# A nanobody against the strands and loops of an Imm33-like domain

A tryptophan near the end of the target chain marked this site, its broad ring set on a strand that also carried acidic side chains. The target was a bacterial Imm33-like domain-containing protein, and the binder a 122-residue nanobody. Nothing was measured: every structure and outcome here was computed.

Target sequence: MADDPAALRTQQEALCARHGLQAVEPEEMVAVAMSTLGRMPIYGTRIALSEGDNVSWFFHCGEYSDADDFYQPLHAAHLSTYLPSVLPYLRLPPGARFIIDAAGYEDIWMA

Starting nanobody: QVQLQESGGGLVQPGGSLRLSCAASGFPVSTYNMYWVRQAPGEGREWVSVILSKGGRTYYADSVKGRFTIARDNVKNTLYLLMDSLKSDDTAVYYCAAESYGGLPVEVPDHWGQGTQVTVSS

Here is the predicted structure of the unmutated complex.
């Protein structure tokens, strides 16, 4: 999908509607474990924002690590380059989690 | 009450094989995403393999692909890790772990066993 924000928003809202969830605007920044890109499966977790925080989305691929530098901030606009497969999920509300892969696996739930 | 108990660890020579078991209670293993994670002395935890609840799809760390196999037995409610072609680098405590679908949002997995030691040494 080329850079068409309206089409992407429509896709994101439709996904939320199919799961009975209210779509929530994503922040401009996300957290990505950049060292894990290219591995499978892909995990997404959206936490509730605390006062003063600006990142709710956390993505990693394959191996999770609790190292302090595991996640790096990434502008959400750059996800189309680095991790485009997560774009449809960005409007899932806080508490959402998903696991996906490149072969059609999809599991979405609210924690 | 979710409980996980690993067994089957021990001392093995390089090139050898070992089967780890994880007995689960309080939930059916088929309903959770189930993981093996290991921790070598002085190092952080490294996930090894996962078998996903939905569809039973499996994934492995690059370091173990082709040598290790994750499997589950829904009748015995037990997760297995079949380890072949063991190397000294596989020496670690191996943990069975589970992701509950109601667990904490940032850390996966969220339920852990106590671990079983695997030592690969000549």
């Amino acid at each position: 999908m080329a850079d068409d924000p309206a089409a992407l928003r429509t896709q994101q809202e439709a996904l939320c509607a199919r799961h009975g969830l209210q779509a929530v605007e994503p922040e401009e920044m996300v957290a990505v474990a950049m060292s894990t890109l290219g591995r499978m499966p892909i995990y997404g977790t959206r936490i509730a924002l605390s006062e003063g925080d600006n990142v709710s989305w956390f993505f990693h691929c394959g191996e999770y690590s609790d190292a302090d530098d595991f996640y790096q901030p990434l502008h959400a606009a750059h996800l189309s380059t680095y991790l485009p497969s997560v774009l449809p999920y960005l409007r899932l509300p806080p508490g959402a989690r998903f696991i996906i892969d490149a072969a059609g696996y999809e599991d979405i739930w609210m924690a | 009450q979710v409980q996980l108990q690993e067994s089957g660890g021990g001392l093995v020579q390089p090139g050898g094989s070992l089967r780890l078991s994880c007995a689960a209670s309080g939930f059916p293993v088929s309903t959770y995403n189930m993981y093996w994670v290991r921790q070598a002395p002085g190092e952080g935890r490294e996930w090894v393999s996962v078998i996903l609840s939905k569809g039973g799809r499996t994934y492995y760390a690059d370091s173990v692909k082709g040598r290790f196999t994750i499997a589950r037995d829904n009748v015995k409610n037990t997760l297995y890790l079949l380890m072949d072609s063991l190397k000294s680098d596989d020496t670690a405590v191996y943990y069975c772990a589970a992701e509950s679908y109601g667990g904490l949002p940032v850390e996966v997995p969220d339920h852990w066993g106590q671990g079983t030691q695997v030592t690969v040494s000549s």

Residues are numbered sequentially along each chain, not by an antibody scheme. At the start, Tyr101 in the binder's CDR3 loop lay against that tryptophan, Trp109, and hydrogen-bonded to target Asp107. From CDR2, Leu52 rested on target Ile99 and Tyr105, while Arg57 and Tyr59 converged on target Asp101. Each step made one mutation in the working design, the best variant up to that point.

## CDR3 beside target Tyr64

The first step, Glu107Gly, brought a large improvement in predicted affinity. The binder's glutamate had leaned on target Tyr64, whereas glycine only grazed that ring, Tyr43 and His60. The nanobody shifted: its Val106 gained a backbone hydrogen bond to target Thr45 and packing on Ile99, and its Lys54 traded packing on target Tyr105 for a salt bridge with Asp107. Binder Glu99 lost its salt bridge with target Arg97, and binder Tyr101 its backbone bond to Trp109. Removing the side chain may have let CDR3 settle closer to the strands. Gly107 was carried forward.

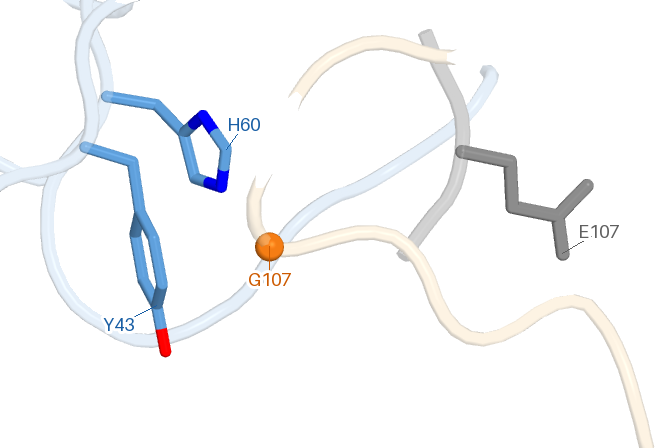
Glu107Gly near target Tyr43 and His60, with the old binder laid onto the new pose, the old side chain gray, the new residue orange and target residues blue. Dashes in these pictures mark polar contacts in a single prediction; the text goes by what most predictions agree on, which may be fewer bonds.

## CDR2 from target Pro41 to Asp101

The computed binding call for Val50Ile was a loss. Both side chains at this CDR2 position merely brushed target Pro41 and Tyr43, and the binder's framework Trp47 came off target Gly62. The added methyl group perhaps disturbed its neighbours without finding useful surface. Valine stayed.

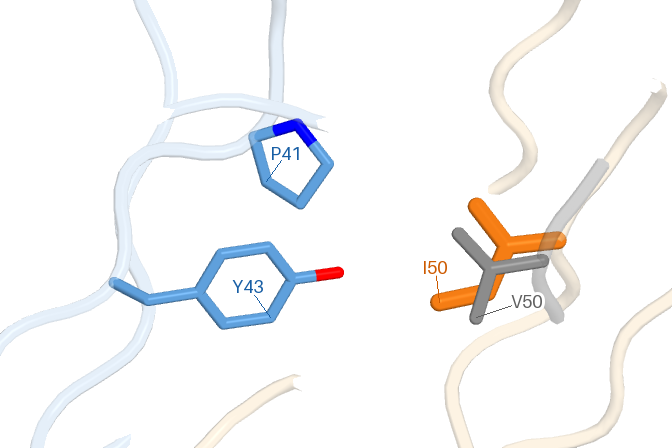
Val50Ile beside target Pro41 and Tyr43.

With Arg57Ser, predicted binding deteriorated relative to the working design. Serine still touched target Tyr105 but could not replace arginine's salt bridge with Asp101. New backbone hydrogen bonds from binder Gly103 and Leu104 to target Arg97 apparently did not compensate, and arginine was retained.

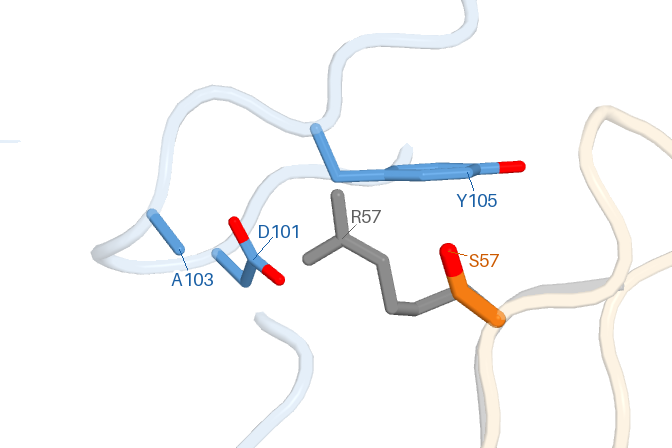
Arg57Ser with target Asp101, Ala103 and Tyr105.

## CDR3 at the target's tryptophan

Swapped into the working design, Tyr101Arg boosted modelled binding. The tyrosine had by then only packed against target Trp109. Arginine kept that packing, restored the backbone hydrogen bond to Trp109 and formed a salt bridge with target Asp107, which binder Lys54 gave up. Binder Gly103 also gained a backbone bond to target Arg97. A long chain with a positive tip seemed well suited to a ring beside a carboxylate, and Arg101 joined the working design.

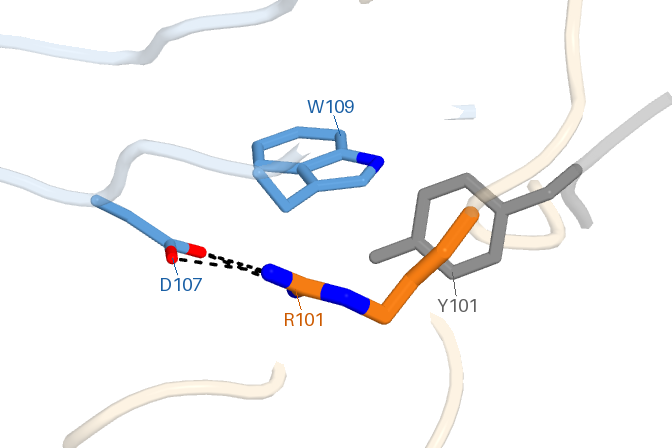
Tyr101Arg with target Asp107 and Trp109.

## The nonpolar surface under CDR2

Tyr59Leu was predicted to leave the nanobody far less able to bind. Tyrosine had spanned target Met40, Pro41 and Asp101, hydrogen-bonding to the aspartate. Leucine reached only Pro41, and binder Leu104 lost its packing on target Arg97. Hydrophobic character alone appeared insufficient, and the mutation was dropped.

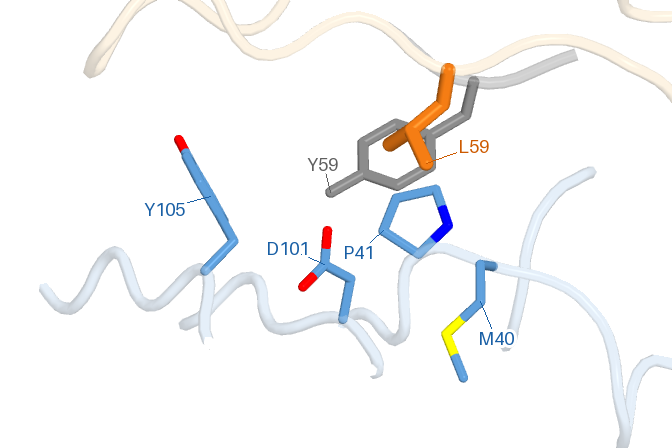
Tyr59Leu among target Met40, Pro41, Asp101 and Tyr105.

By the model's reckoning, Leu52Gly made a much weaker binder than the working design. Leucine had covered target Ile99 and Tyr105, while glycine scarcely met the tyrosine. Although binder Lys54 picked up contact with that ring, the nonpolar patch was probably left poorly covered. Leucine remained.

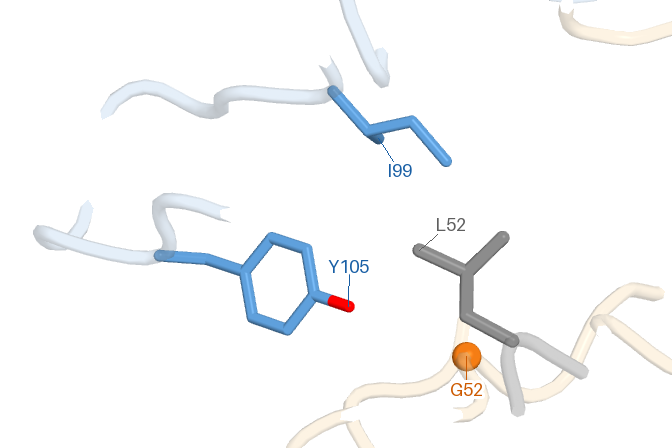
Leu52Gly opposite target Ile99 and Tyr105.

## CDR3 over target Thr45

Pro105Met registered an improvement in predicted affinity. Proline had sat against target Thr45 and Tyr64. Methionine kept Thr45 and exchanged the loop tyrosine for Phe58 on a strand, while binder Leu104 ceased to pack on target Arg97. A flexible, sulfur-bearing chain often fits well against an aromatic ring, which may explain the gain. Met105 was carried forward.

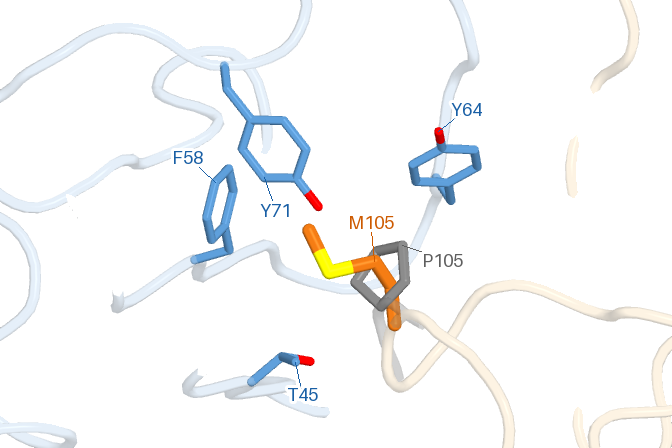
Pro105Met with target Thr45, Phe58, Tyr64 and Tyr71.

## Side chains of CDR2 and CDR3

For Tyr59Phe, the computed binding call was essentially no change. Phenylalanine preserved the packing on target Met40, Pro41 and Asp101 without the hydrogen bond. Set beside the leucine result, this suggested that the ring mattered more than its hydroxyl. The working design kept tyrosine.

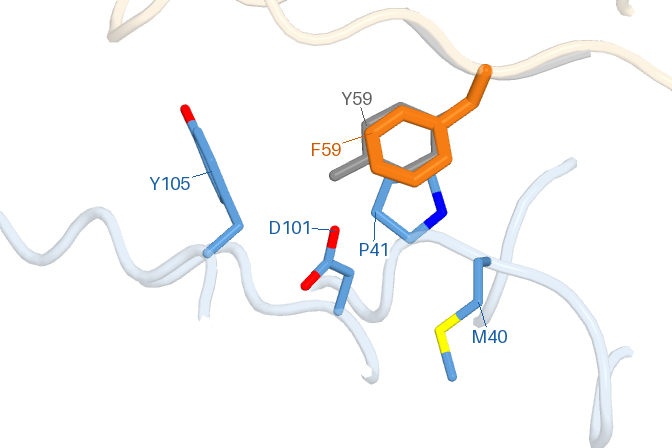
Tyr59Phe among target Met40, Pro41, Asp101 and Tyr105.

With Met105Tyr, predicted binding deteriorated sharply. Methionine had fitted against target Thr45 and Phe58, but the variant could not be placed reliably on the target. A rigid, bulky ring may not have fitted there, though no dependable contacts were available to show it. Methionine stayed.

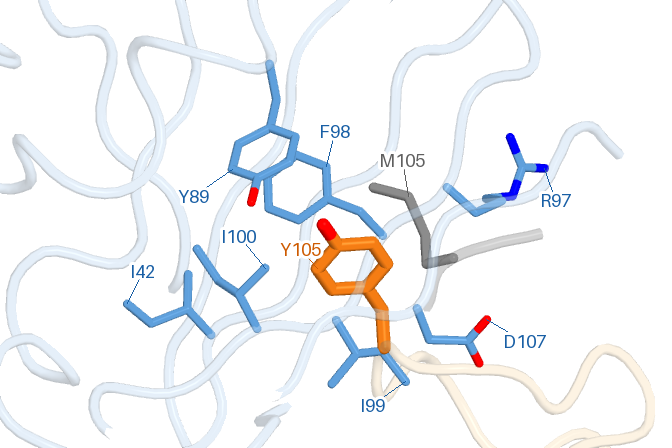
Met105Tyr laid onto the earlier design's pose, with target residues including Arg97, Phe98 and Ile99.

Introduced into the working design, Arg101Lys did not appreciably alter modelled binding. Lysine reproduced the salt bridge with target Asp107, along with the packing and backbone hydrogen bond at Trp109. Either long cationic side chain seemed to serve, and arginine was kept.

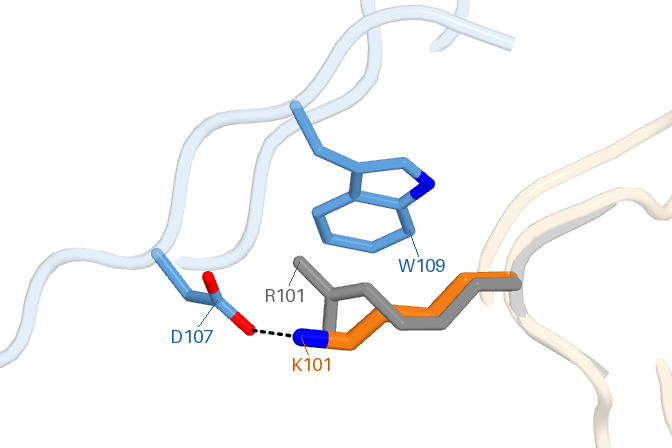
Arg101Lys with target Asp107 and Trp109.

## CDR2 across target Pro41 and Ile99

The Tyr59Met variant was expected to be far less able to bind. Methionine held no stable contact with the target, forfeiting tyrosine's hold on Met40, Pro41 and Asp101. A flexible chain was apparently a poor substitute for a flat ring here, and it was not adopted.

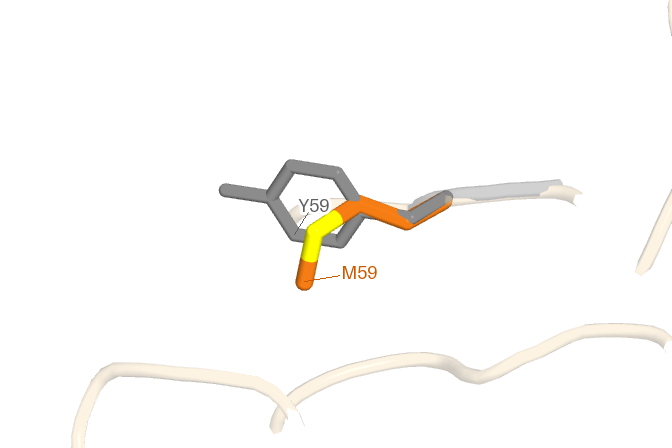
Tyr59Met, with the old binder laid onto the new pose and no target residue near enough to draw.

The model rated Leu52Phe a weaker binder than the working design. Phenylalanine retained target Ile99 and Tyr105 and added Pro41 and Tyr43, but binder Trp47 lost its packing on target Gly62. The larger side chain may have touched more surface at the expense of the surrounding fit. Leucine stayed.

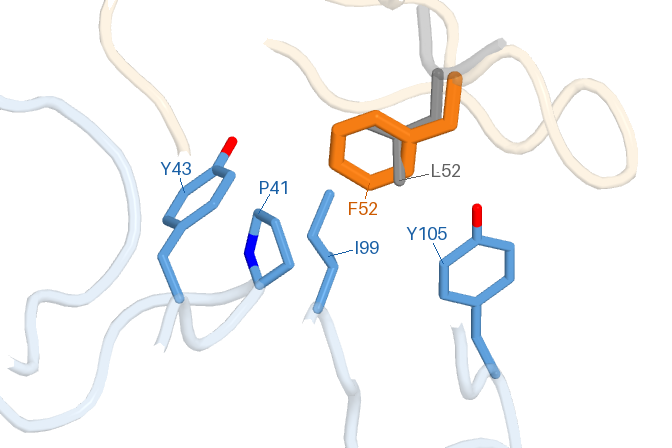
Leu52Phe with target Pro41, Tyr43, Ile99 and Tyr105.

Leu52Lys registered a steep decline in predicted affinity. Lysine also lay on target Ile99 and Tyr105, adding packing and a hydrogen bond at Tyr43, and binder Trp47 again left target Gly62. Placing a charge against this largely nonpolar patch, with no salt bridge, probably cost more than the hydrogen bond returned. The mutation was discarded.

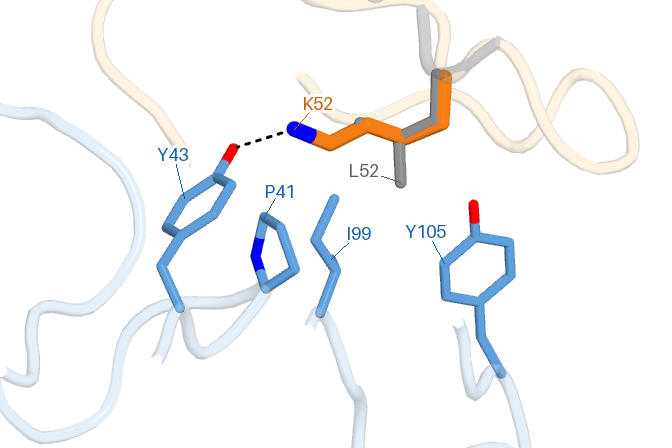
Leu52Lys with target Pro41, Tyr43, Ile99 and Tyr105.

## CDR3 from target His60 to Arg97

The computed binding call for Gly107Lys was a large loss. Lysine only skimmed target His60 and Tyr64, much as glycine had, and no longer grazed Tyr43, so the contacts explained little. Since glutamate and lysine both fared far worse than glycine, size or backbone freedom seemed more important than the sign of the charge. Glycine was retained.

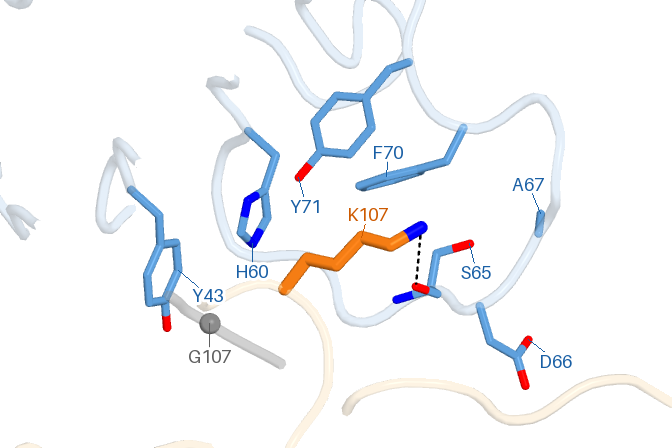
Gly107Lys with target residues including Tyr43, His60, Asp66 and Tyr71.

With Leu104Asp, predicted binding fell far below that of the working design. The binder's leucine had made a backbone hydrogen bond to target Arg97, and the variant yielded no trustworthy pose. Despite the nearby arginine, a carboxylate may have been costly to bury or repelled by target Asp107, though this remained conjecture. Leucine was kept.

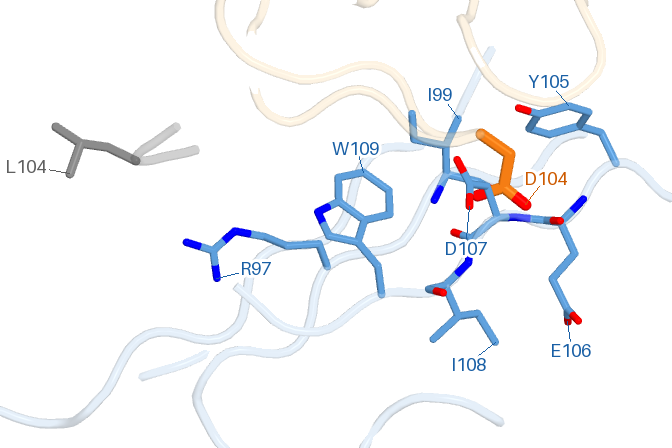
Leu104Asp laid onto the earlier design's pose, with target residues including Arg97, Ile99, Asp107 and Trp109.

Swapped into the working design, Gly103Gln left modelled binding about the same. The backbone hydrogen bond to target Arg97 persisted and the new side chain added no contact, consistent with a position that acted through its main chain. Glycine stayed.

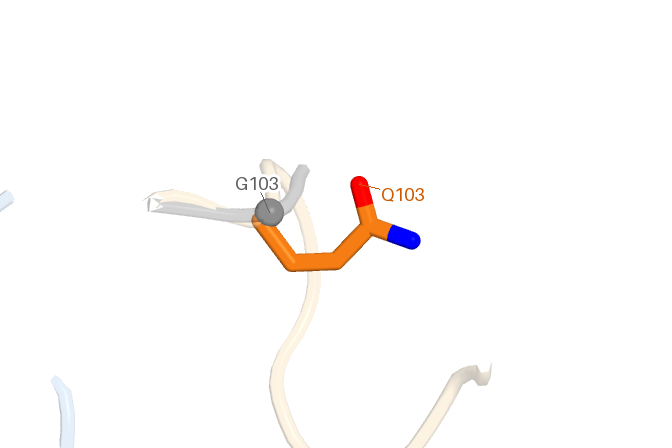
Gly103Gln, with no target residue near enough to draw.

## CDR2 around target Asp101

Tyr59Val was predicted to leave the nanobody much less able to bind. No reliable arrangement of the complex emerged. Valine was presumably too short to span target Met40, Pro41 and Asp101 as tyrosine had, in keeping with the other nonaromatic replacements. Tyrosine remained.

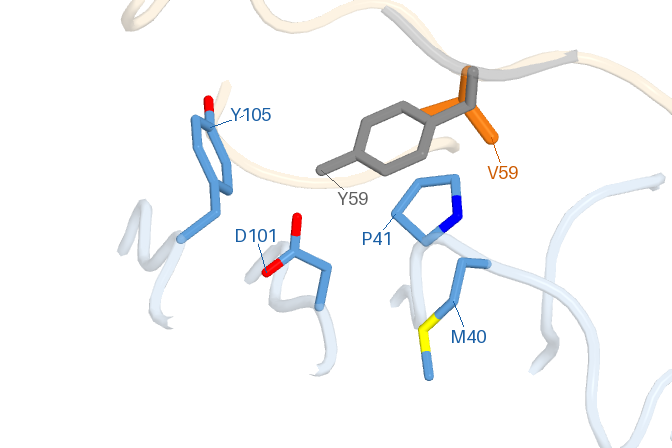
Tyr59Val laid onto the earlier design's pose, with target Met40, Pro41, Asp101 and Tyr105.

By the model's reckoning, Arg57Ile was a far weaker binder, and it was set aside. Arginine had paired with target Asp101 and lain along Tyr105, whereas the variant's placement was too uncertain to interpret. Isoleucine could not form the salt bridge, and its branched shape may have fitted less easily than serine.

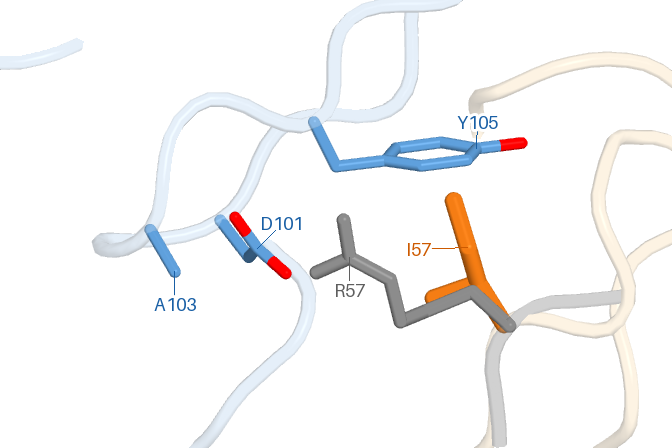
Arg57Ile laid onto the earlier design's pose, with target Asp101, Ala103 and Tyr105.

Arg57Gly brought a large decline in predicted affinity, again without a dependable pose. Glycine offered neither a charge for target Asp101 nor a side chain for Tyr105. Every replacement tried here removed the positive charge, the likeliest shared cause of the losses. Arginine stayed.

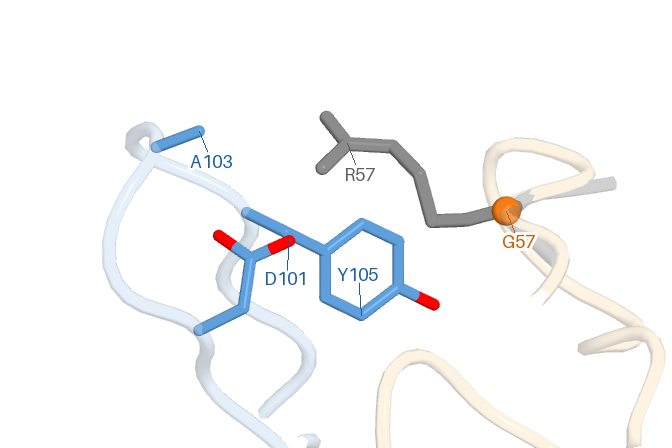
Arg57Gly laid onto the earlier design's pose, with target Asp101, Ala103 and Tyr105.

## The interface as a whole

The best design carried Glu107Gly, Tyr101Arg and Pro105Met. Its interface was modelled with confidence, and its predicted binding was far better than that of the start.

Final nanobody: QVQLQESGGGLVQPGGSLRLSCAASGFPVSTYNMYWVRQAPGEGREWVSVILSKGGRTYYADSVKGRFTIARDNVKNTLYLLMDSLKSDDTAVYYCAAESRGGLMVGVPDHWGQGTQVTVSS

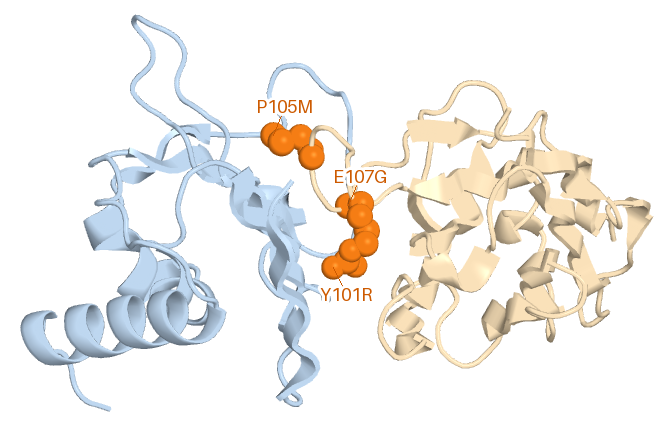
The whole final complex, with the target pale blue, the binder pale orange and the side chains that differ from the start as orange spheres.

In CDR2, the predictions favored arginine at position 57 for target Asp101, an aromatic ring at 59 across target Met40 and Pro41, and a medium-sized aliphatic side chain, leucine, at 52 over target Ile99 and Tyr105.

In CDR3, they favored arginine or lysine at 101 beside target Asp107 and Trp109, methionine at 105 against target Thr45 and Phe58, and glycine at 107. The backbone at binder positions 103 and 104 hydrogen-bonded to target Arg97, with glutamine tolerated at 103. Binder Val106, never varied, packed against target Tyr43, Arg97, Ile99 and Trp109 and made a backbone bond to Thr45.

On the binder, the predictions disfavored losing the charge at 57 or the ring at 59, and placing glycine, phenylalanine or lysine at 52, aspartate at 104, tyrosine at 105 or a long charged chain at 107. Extra bulk at 50 or 52 also fared poorly, each time accompanied by the loss of binder Trp47's contact with target Gly62. Overall, they rewarded side chains matched in shape and charge to their own patch of the target more than those that simply touched more of it.